Designing a minibinder against a WXG100 protein

The target is a WXG100 family type VII secretion target from Ornithinimicrobiaceae, and the starting design is a 71-residue minibinder that lays two helices against it.

Target sequence: MSEPEEPVGNPLRAELDDLVRRVQEATGRVPGMSAPLTAVGDGDAWRGPAARRFRDQHLDPARSGLYGPLDRLVDDVASVRDGLPREVSPERARELRREWGL

Starting design: EEEEEEESEEQLERIREASKVIVAHLETLQELLDDAERFLAILQHVDGDPESIKKARQAKEKLAAFIKVLS

Backbone model:
């Protein structure tokens, strides 16, 4: 009788919009990674050679290797969002909402 | 001869203090990891560009590795 014919907005684009905002907000709090590293590196906690070794061998490399990917993550999410179809079939939208809890 | 003397309670307390600072940021890092995982899952679902999938996987792996160092 009736057929779904009009496309609806792509729920994955809306989810990626939300991801852009969430990553931007969390990344803004992540300069606190500099604060934790500063607190660990500046305080009396790191006076011993074992503590300095942990900082130099584990914390600094892990933090340094993380910053680049985090800085690009927002742009990557936005780029993928912009590449998705703006509209999908109603059946597809229903599947996406169910699958992703939207 | 070496600085292999026992670690004092004072040194252990300092390590606990540093751990509190790190733990305060673990929740934010776990949120970012969850977001990166969700992004990667969406990319794979929509057959995203292989370069984008690779970058997302790298971001996820770097986040997971850093969280592991902190935990």

The binder's first helix makes most of the contacts. Its Leu32, Phe39 and Ile42 rest on largely nonpolar target surface, while its Glu31, Asp35 and Arg38 form salt bridges with target Arg29, Arg22 and Glu15, respectively. From the second helix, Lys62, Leu63 and Phe66 meet the stretch around target Leu66.

Every structure here, and every gain, loss or tie, is an estimate from computation rather than a measurement. Each candidate alters the binder in the current lead, the best design so far, which at first is the starting design.

Judged against that design, p.Leu63Glu with p.Leu70Phe is predicted to confer greatly diminished binding. In the binder's second helix, Leu63 lies against target Leu66 and Leu70, while the binder's own Leu70 only grazes target Leu59. The candidate cannot be placed reliably on the target. A charge among leucines is a plausible cause, but the two substitutions cannot be separated.

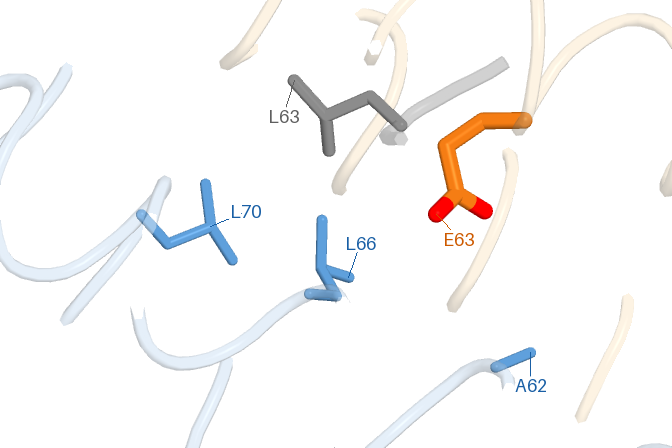
p.Leu63Glu, laid onto the earlier design's pose near target Ala62, Leu66 and Leu70, with the old side chain gray, the new one orange and target residues blue. The close-ups each come from a single predicted structure, whose polar contacts are dashed; the description keeps to bonds found in a majority of the models.

If the binder acquires p.Val21Ser, the complex is expected to be about as stable as before. Neither valine nor serine at this first-helix position keeps a steady contact with the target, which probably explains the indifference. The current lead stays.

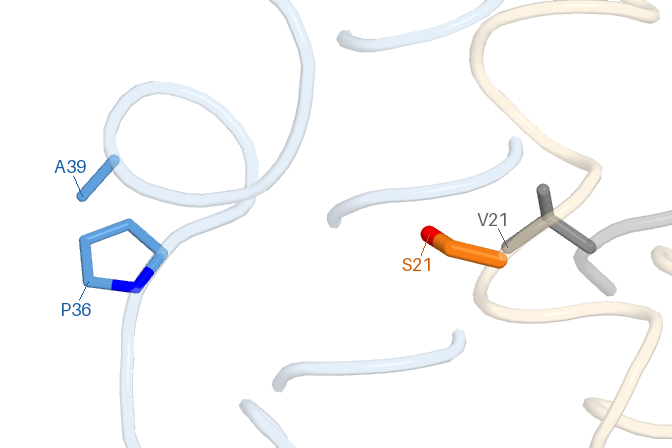
p.Val21Ser, with target Pro36 and Ala39.

Candidate p.Arg38Lys shows a predicted loss in affinity. Arginine pairs with target Glu15, lies against target Trp100 and hydrogen-bonds to its backbone, although it sits near the like charge of target Arg22. Lysine keeps the salt bridge and touches target Leu19, but loses Trp100. Positive charge alone seems insufficient: arginine's broad, flat guanidinium group can serve several partners at once.

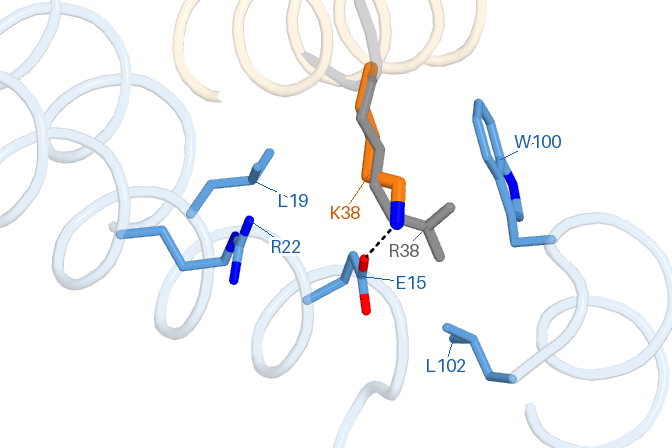
p.Arg38Lys, with target Glu15, Leu19, Arg22, Trp100 and Leu102.

Relative to the current lead, p.Leu29Asp with p.Leu43Gln confers much weaker predicted binding. These first-helix leucines touch target Val30 and Val80, respectively, and without them no dependable pose emerges. Both replacements bring polar groups to nonpolar contacts, where shedding water is costly, and either could be responsible.

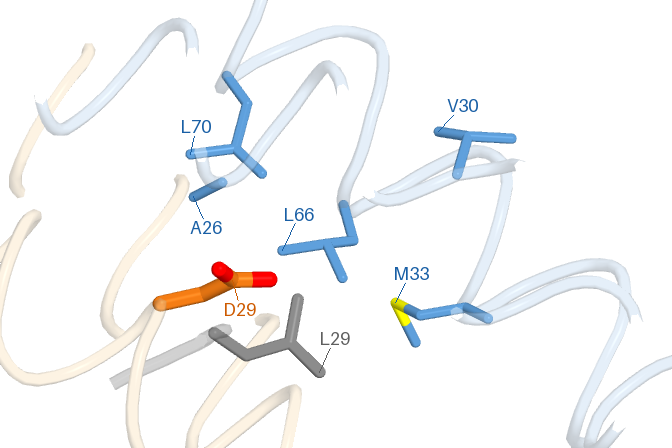
p.Leu29Asp, with target Ala26, Val30, Met33, Leu66 and Leu70.

With p.Leu63Pro, the modelled complex is far less stable, and the binder's placement becomes uncertain. Proline removes the leucine that meets target Leu66 and Leu70, and it lacks the backbone hydrogen donor a helix needs. Lost packing and a distorted second helix may both contribute.

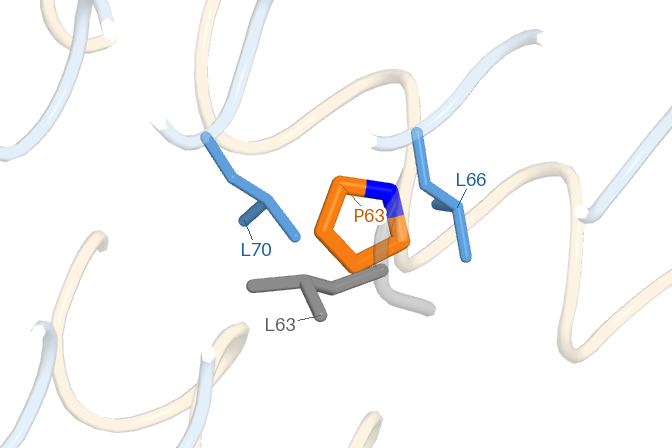
p.Leu63Pro, with target Leu66 and Leu70.

For p.His45Tyr, the prediction is a gain in affinity. Histidine, late in the first helix, contacts target Arg92 and Trp100 and hydrogen-bonds to Arg92. Tyrosine preserves all of this and also reaches target Leu12 and Leu96. Its larger ring apparently covers more nonpolar surface without sacrificing the polar interaction. This candidate becomes the current lead.

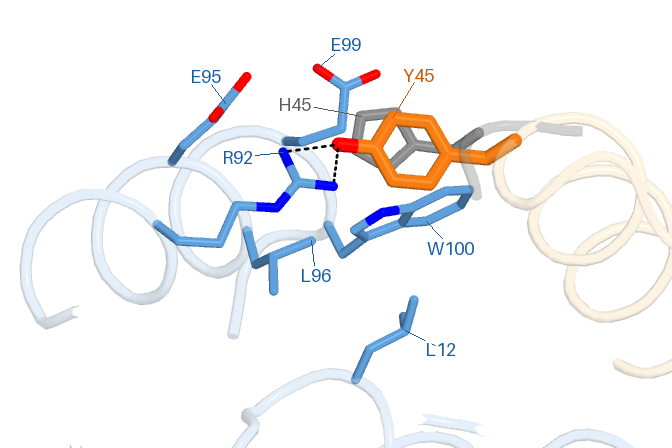
p.His45Tyr, with target Leu12, Arg92, Glu95, Leu96, Glu99 and Trp100.

Compared with the new lead, p.Leu70Val confers essentially no change in predicted binding. In this lead, binder Leu70 rests against target Leu59, which the shorter valine only brushes. That contact, at the very end of the binder, seems to matter little. Leucine is retained.

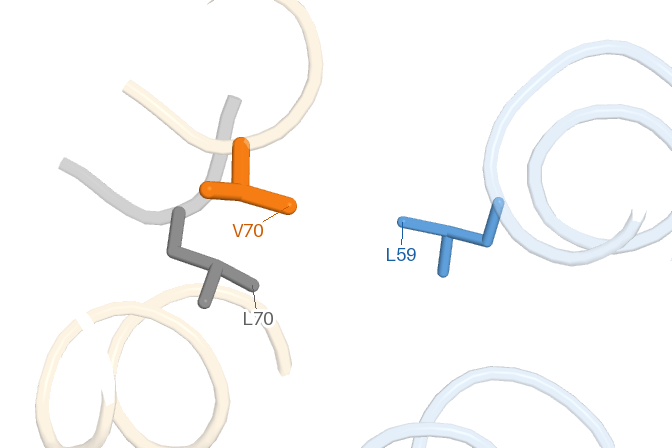
p.Leu70Val, with target Leu59.

Should the binder take on p.Asp35Thr, the complex is predicted to be less stable. Aspartate, in the first helix, touches target Leu19 and Val23 and forms a salt bridge with target Arg22. Threonine keeps the nonpolar contacts but cannot supply the charge. Other contacts shift too, though the missing bridge is the simplest explanation.

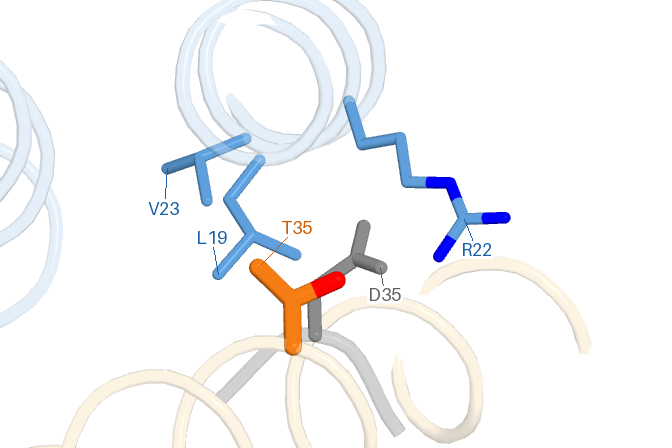
p.Asp35Thr, with target Leu19, Arg22 and Val23.

Candidate p.Leu32Val gives a loss in computed affinity. Leucine spans target Val23 and Ala26, whereas valine reaches only Val23. Both are hydrophobic, so length is the likely issue, perhaps compounded by valine's lower preference for helices.

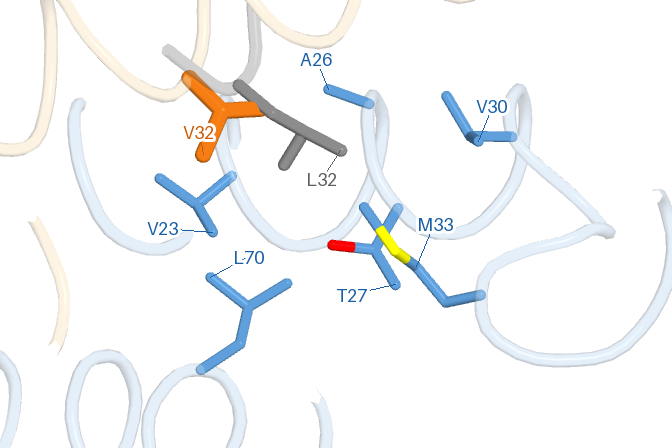
p.Leu32Val, with target Val23, Ala26, Thr27, Val30, Met33 and Leu70.

Set against the current lead, p.Phe39Met with p.Tyr45Pro is predicted to confer sharply diminished binding. Binder Phe39 nestles among target Leu16, Leu73, Asp76, Val77 and Val80, and binder Tyr45 covers the patch around target Trp100. The candidate has no trustworthy pose. It loses both aromatic rings and puts a proline in a helix, so the blame cannot be apportioned.

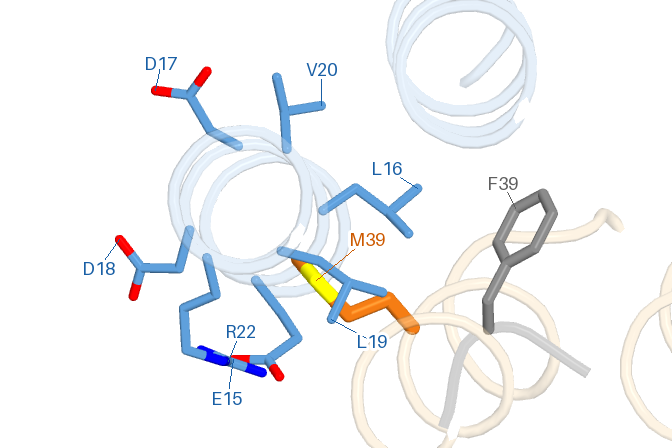
p.Phe39Met, laid onto the earlier design's pose, with target Glu15, Leu16, Asp17, Asp18, Leu19, Val20 and Arg22.

Assuming the binder acquires p.Leu43Tyr, the modelled complex is about as stable as before. Tyrosine meets target Val80 just as leucine does and finds no further partner. There appears to be room for a ring but no reward for it, and the lead is unchanged.

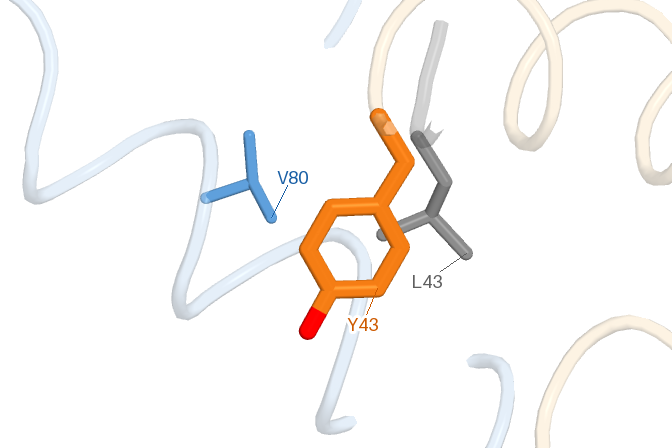
p.Leu43Tyr, with target Val80.

Candidate p.Arg38Asn brings a large predicted loss in affinity. Short, neutral asparagine hydrogen-bonds to target Glu15, but gives up both the salt bridge and arginine's hold on target Trp100. Since lysine keeps the bridge and suffers less, charge and reach probably each count here.

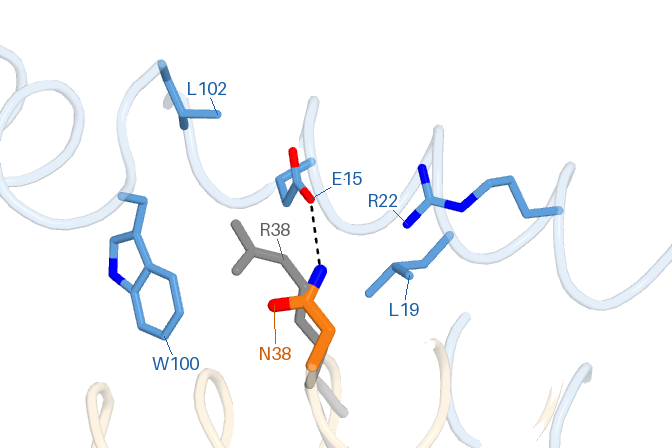
p.Arg38Asn, with target Glu15, Leu19, Arg22, Trp100 and Leu102.

Judged against the current lead, p.Thr28Gln with p.Leu29Phe confers diminished binding in the model. Threonine sits snugly against target Ala26, Arg29 and Val30, which glutamine only skims. Phenylalanine keeps leucine's contact with target Val30 and adds target Met33. The looser fit at binder position 28 may outweigh that addition, but neither substitution is tested alone.

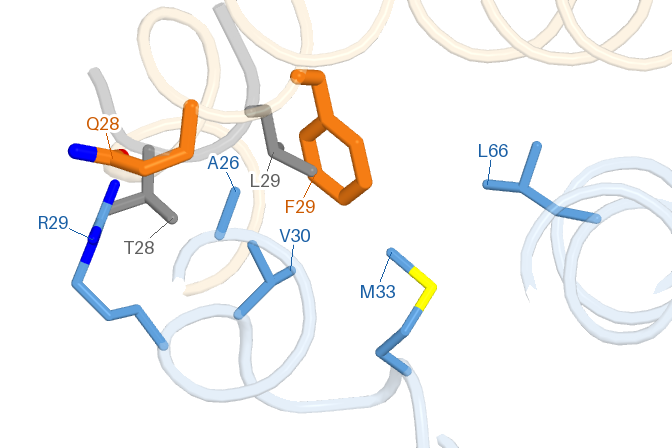
p.Thr28Gln and p.Leu29Phe, with target Ala26, Arg29, Val30, Met33 and Leu66.

If the binder carries p.Lys62Phe, the complex is expected to be less stable. In the second helix, lysine lies along target Gly65 and Leu66. Phenylalanine keeps both and adds target Pro69, while contacts along the first helix rearrange, with some gained and some lost. The contacts do not clearly explain this result.

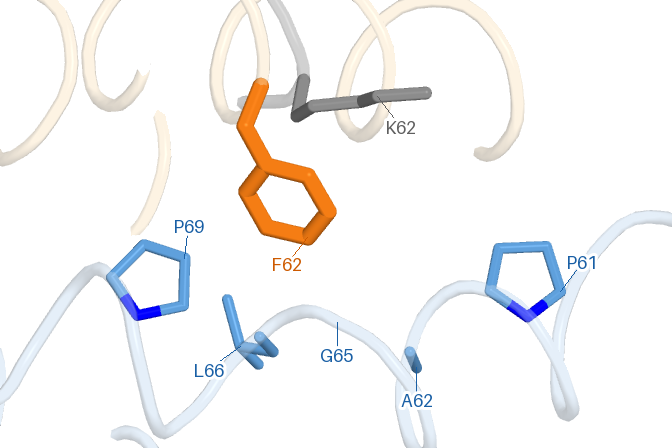
p.Lys62Phe, with target Pro61, Ala62, Gly65, Leu66 and Pro69.

For p.Glu7Ala with p.Leu29Lys, the computed result is a large loss in affinity. Binder Glu7 has no lasting contact with the target, whereas binder Leu29 touches target Val30, and the candidate finds no convincing pose. Lysine is the likelier culprit, since the candidate with aspartate there also fares badly, although both carry a second substitution.

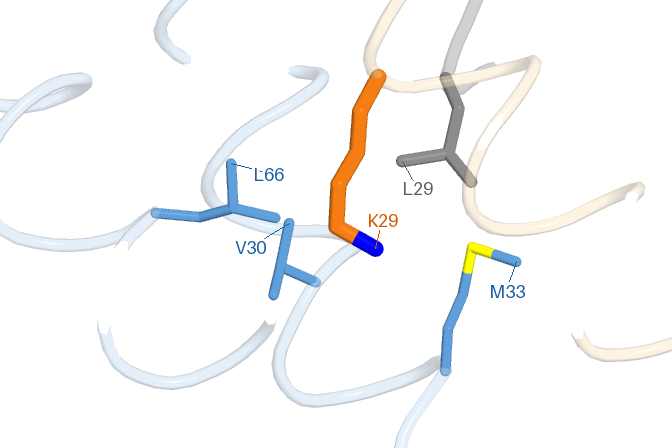
p.Leu29Lys, with target Val30, Met33 and Leu66.

Relative to the current lead, p.His25Leu is predicted to confer improved binding. Histidine, in the first helix, touches target Pro31, while leucine settles against target Val30, Met33 and Ser34. Binder Val21 also picks up target Leu37, though binder Thr28 and Leu29 lose contact with Val30. A nonpolar side chain that favors helices probably suits this mostly hydrophobic patch better. The candidate becomes the current lead, with Tyr45 retained.

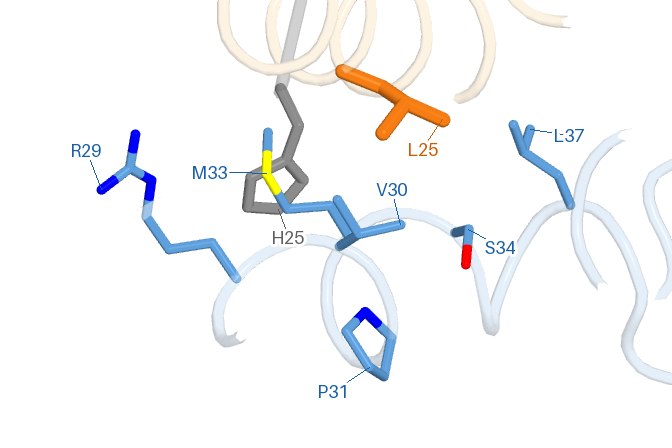
p.His25Leu, with target Arg29, Val30, Pro31, Met33, Ser34 and Leu37.

When the binder acquires p.Ala18Leu and p.Ser52Ile, the modelled complex is more stable. In the first helix, alanine only grazes target Leu37, whereas leucine reaches Ala45 in a target loop, and binder Arg14 and Ile15 join it against that loop. In the second helix, serine makes no steady contact, whereas isoleucine meets target Asp76 and Val80. Both larger side chains plausibly extend the buried surface, but their shares of the gain are unknown. Both are carried forward.

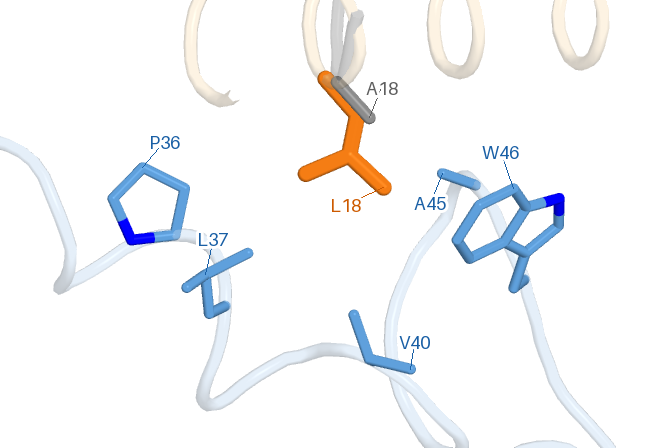
p.Ala18Leu, with target Pro36, Leu37, Val40, Ala45 and Trp46.

This candidate is the best overall. It combines p.Ala18Leu, p.His25Leu, p.His45Tyr and p.Ser52Ile, and is predicted to bind far better than the starting design, with a confidently modelled interface.

Final design: EEEEEEESEEQLERIRELSKVIVALLETLQELLDDAERFLAILQYVDGDPEIIKKARQAKEKLAAFIKVLS

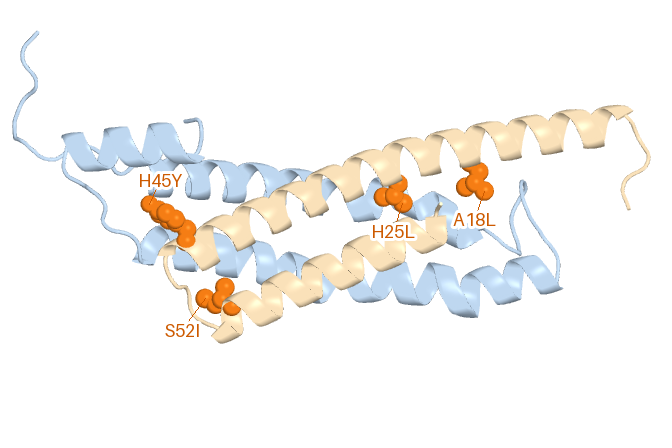
The whole final complex, with the target pale blue, the binder pale orange and side chains that differ from the start as orange spheres.

Against this target, the predictions favor a long hydrophobic face supported by well-placed charges. Binder position 32 does better with leucine's reach than with valine's, and position 25 prefers leucine to histidine. Phe39 and Ile42 sit at the heart of the modelled interface, though neither is tested alone. Position 45 favors tyrosine, which covers target Leu12, Leu96 and Trp100 while hydrogen-bonding to target Arg92. Larger nonpolar side chains at binder positions 18 and 52 are favored as a pair. Among the charges, position 35 favors aspartate opposite target Arg22, and position 38 favors arginine, which engages both target Glu15 and Trp100.

The predictions tolerate serine at binder position 21, tyrosine at 43 and valine at 70. They disfavor proline within the helices, shorter side chains at 32 and 38, phenylalanine in place of Lys62 and, on the less certain evidence of paired substitutions, charges at 29 and 63.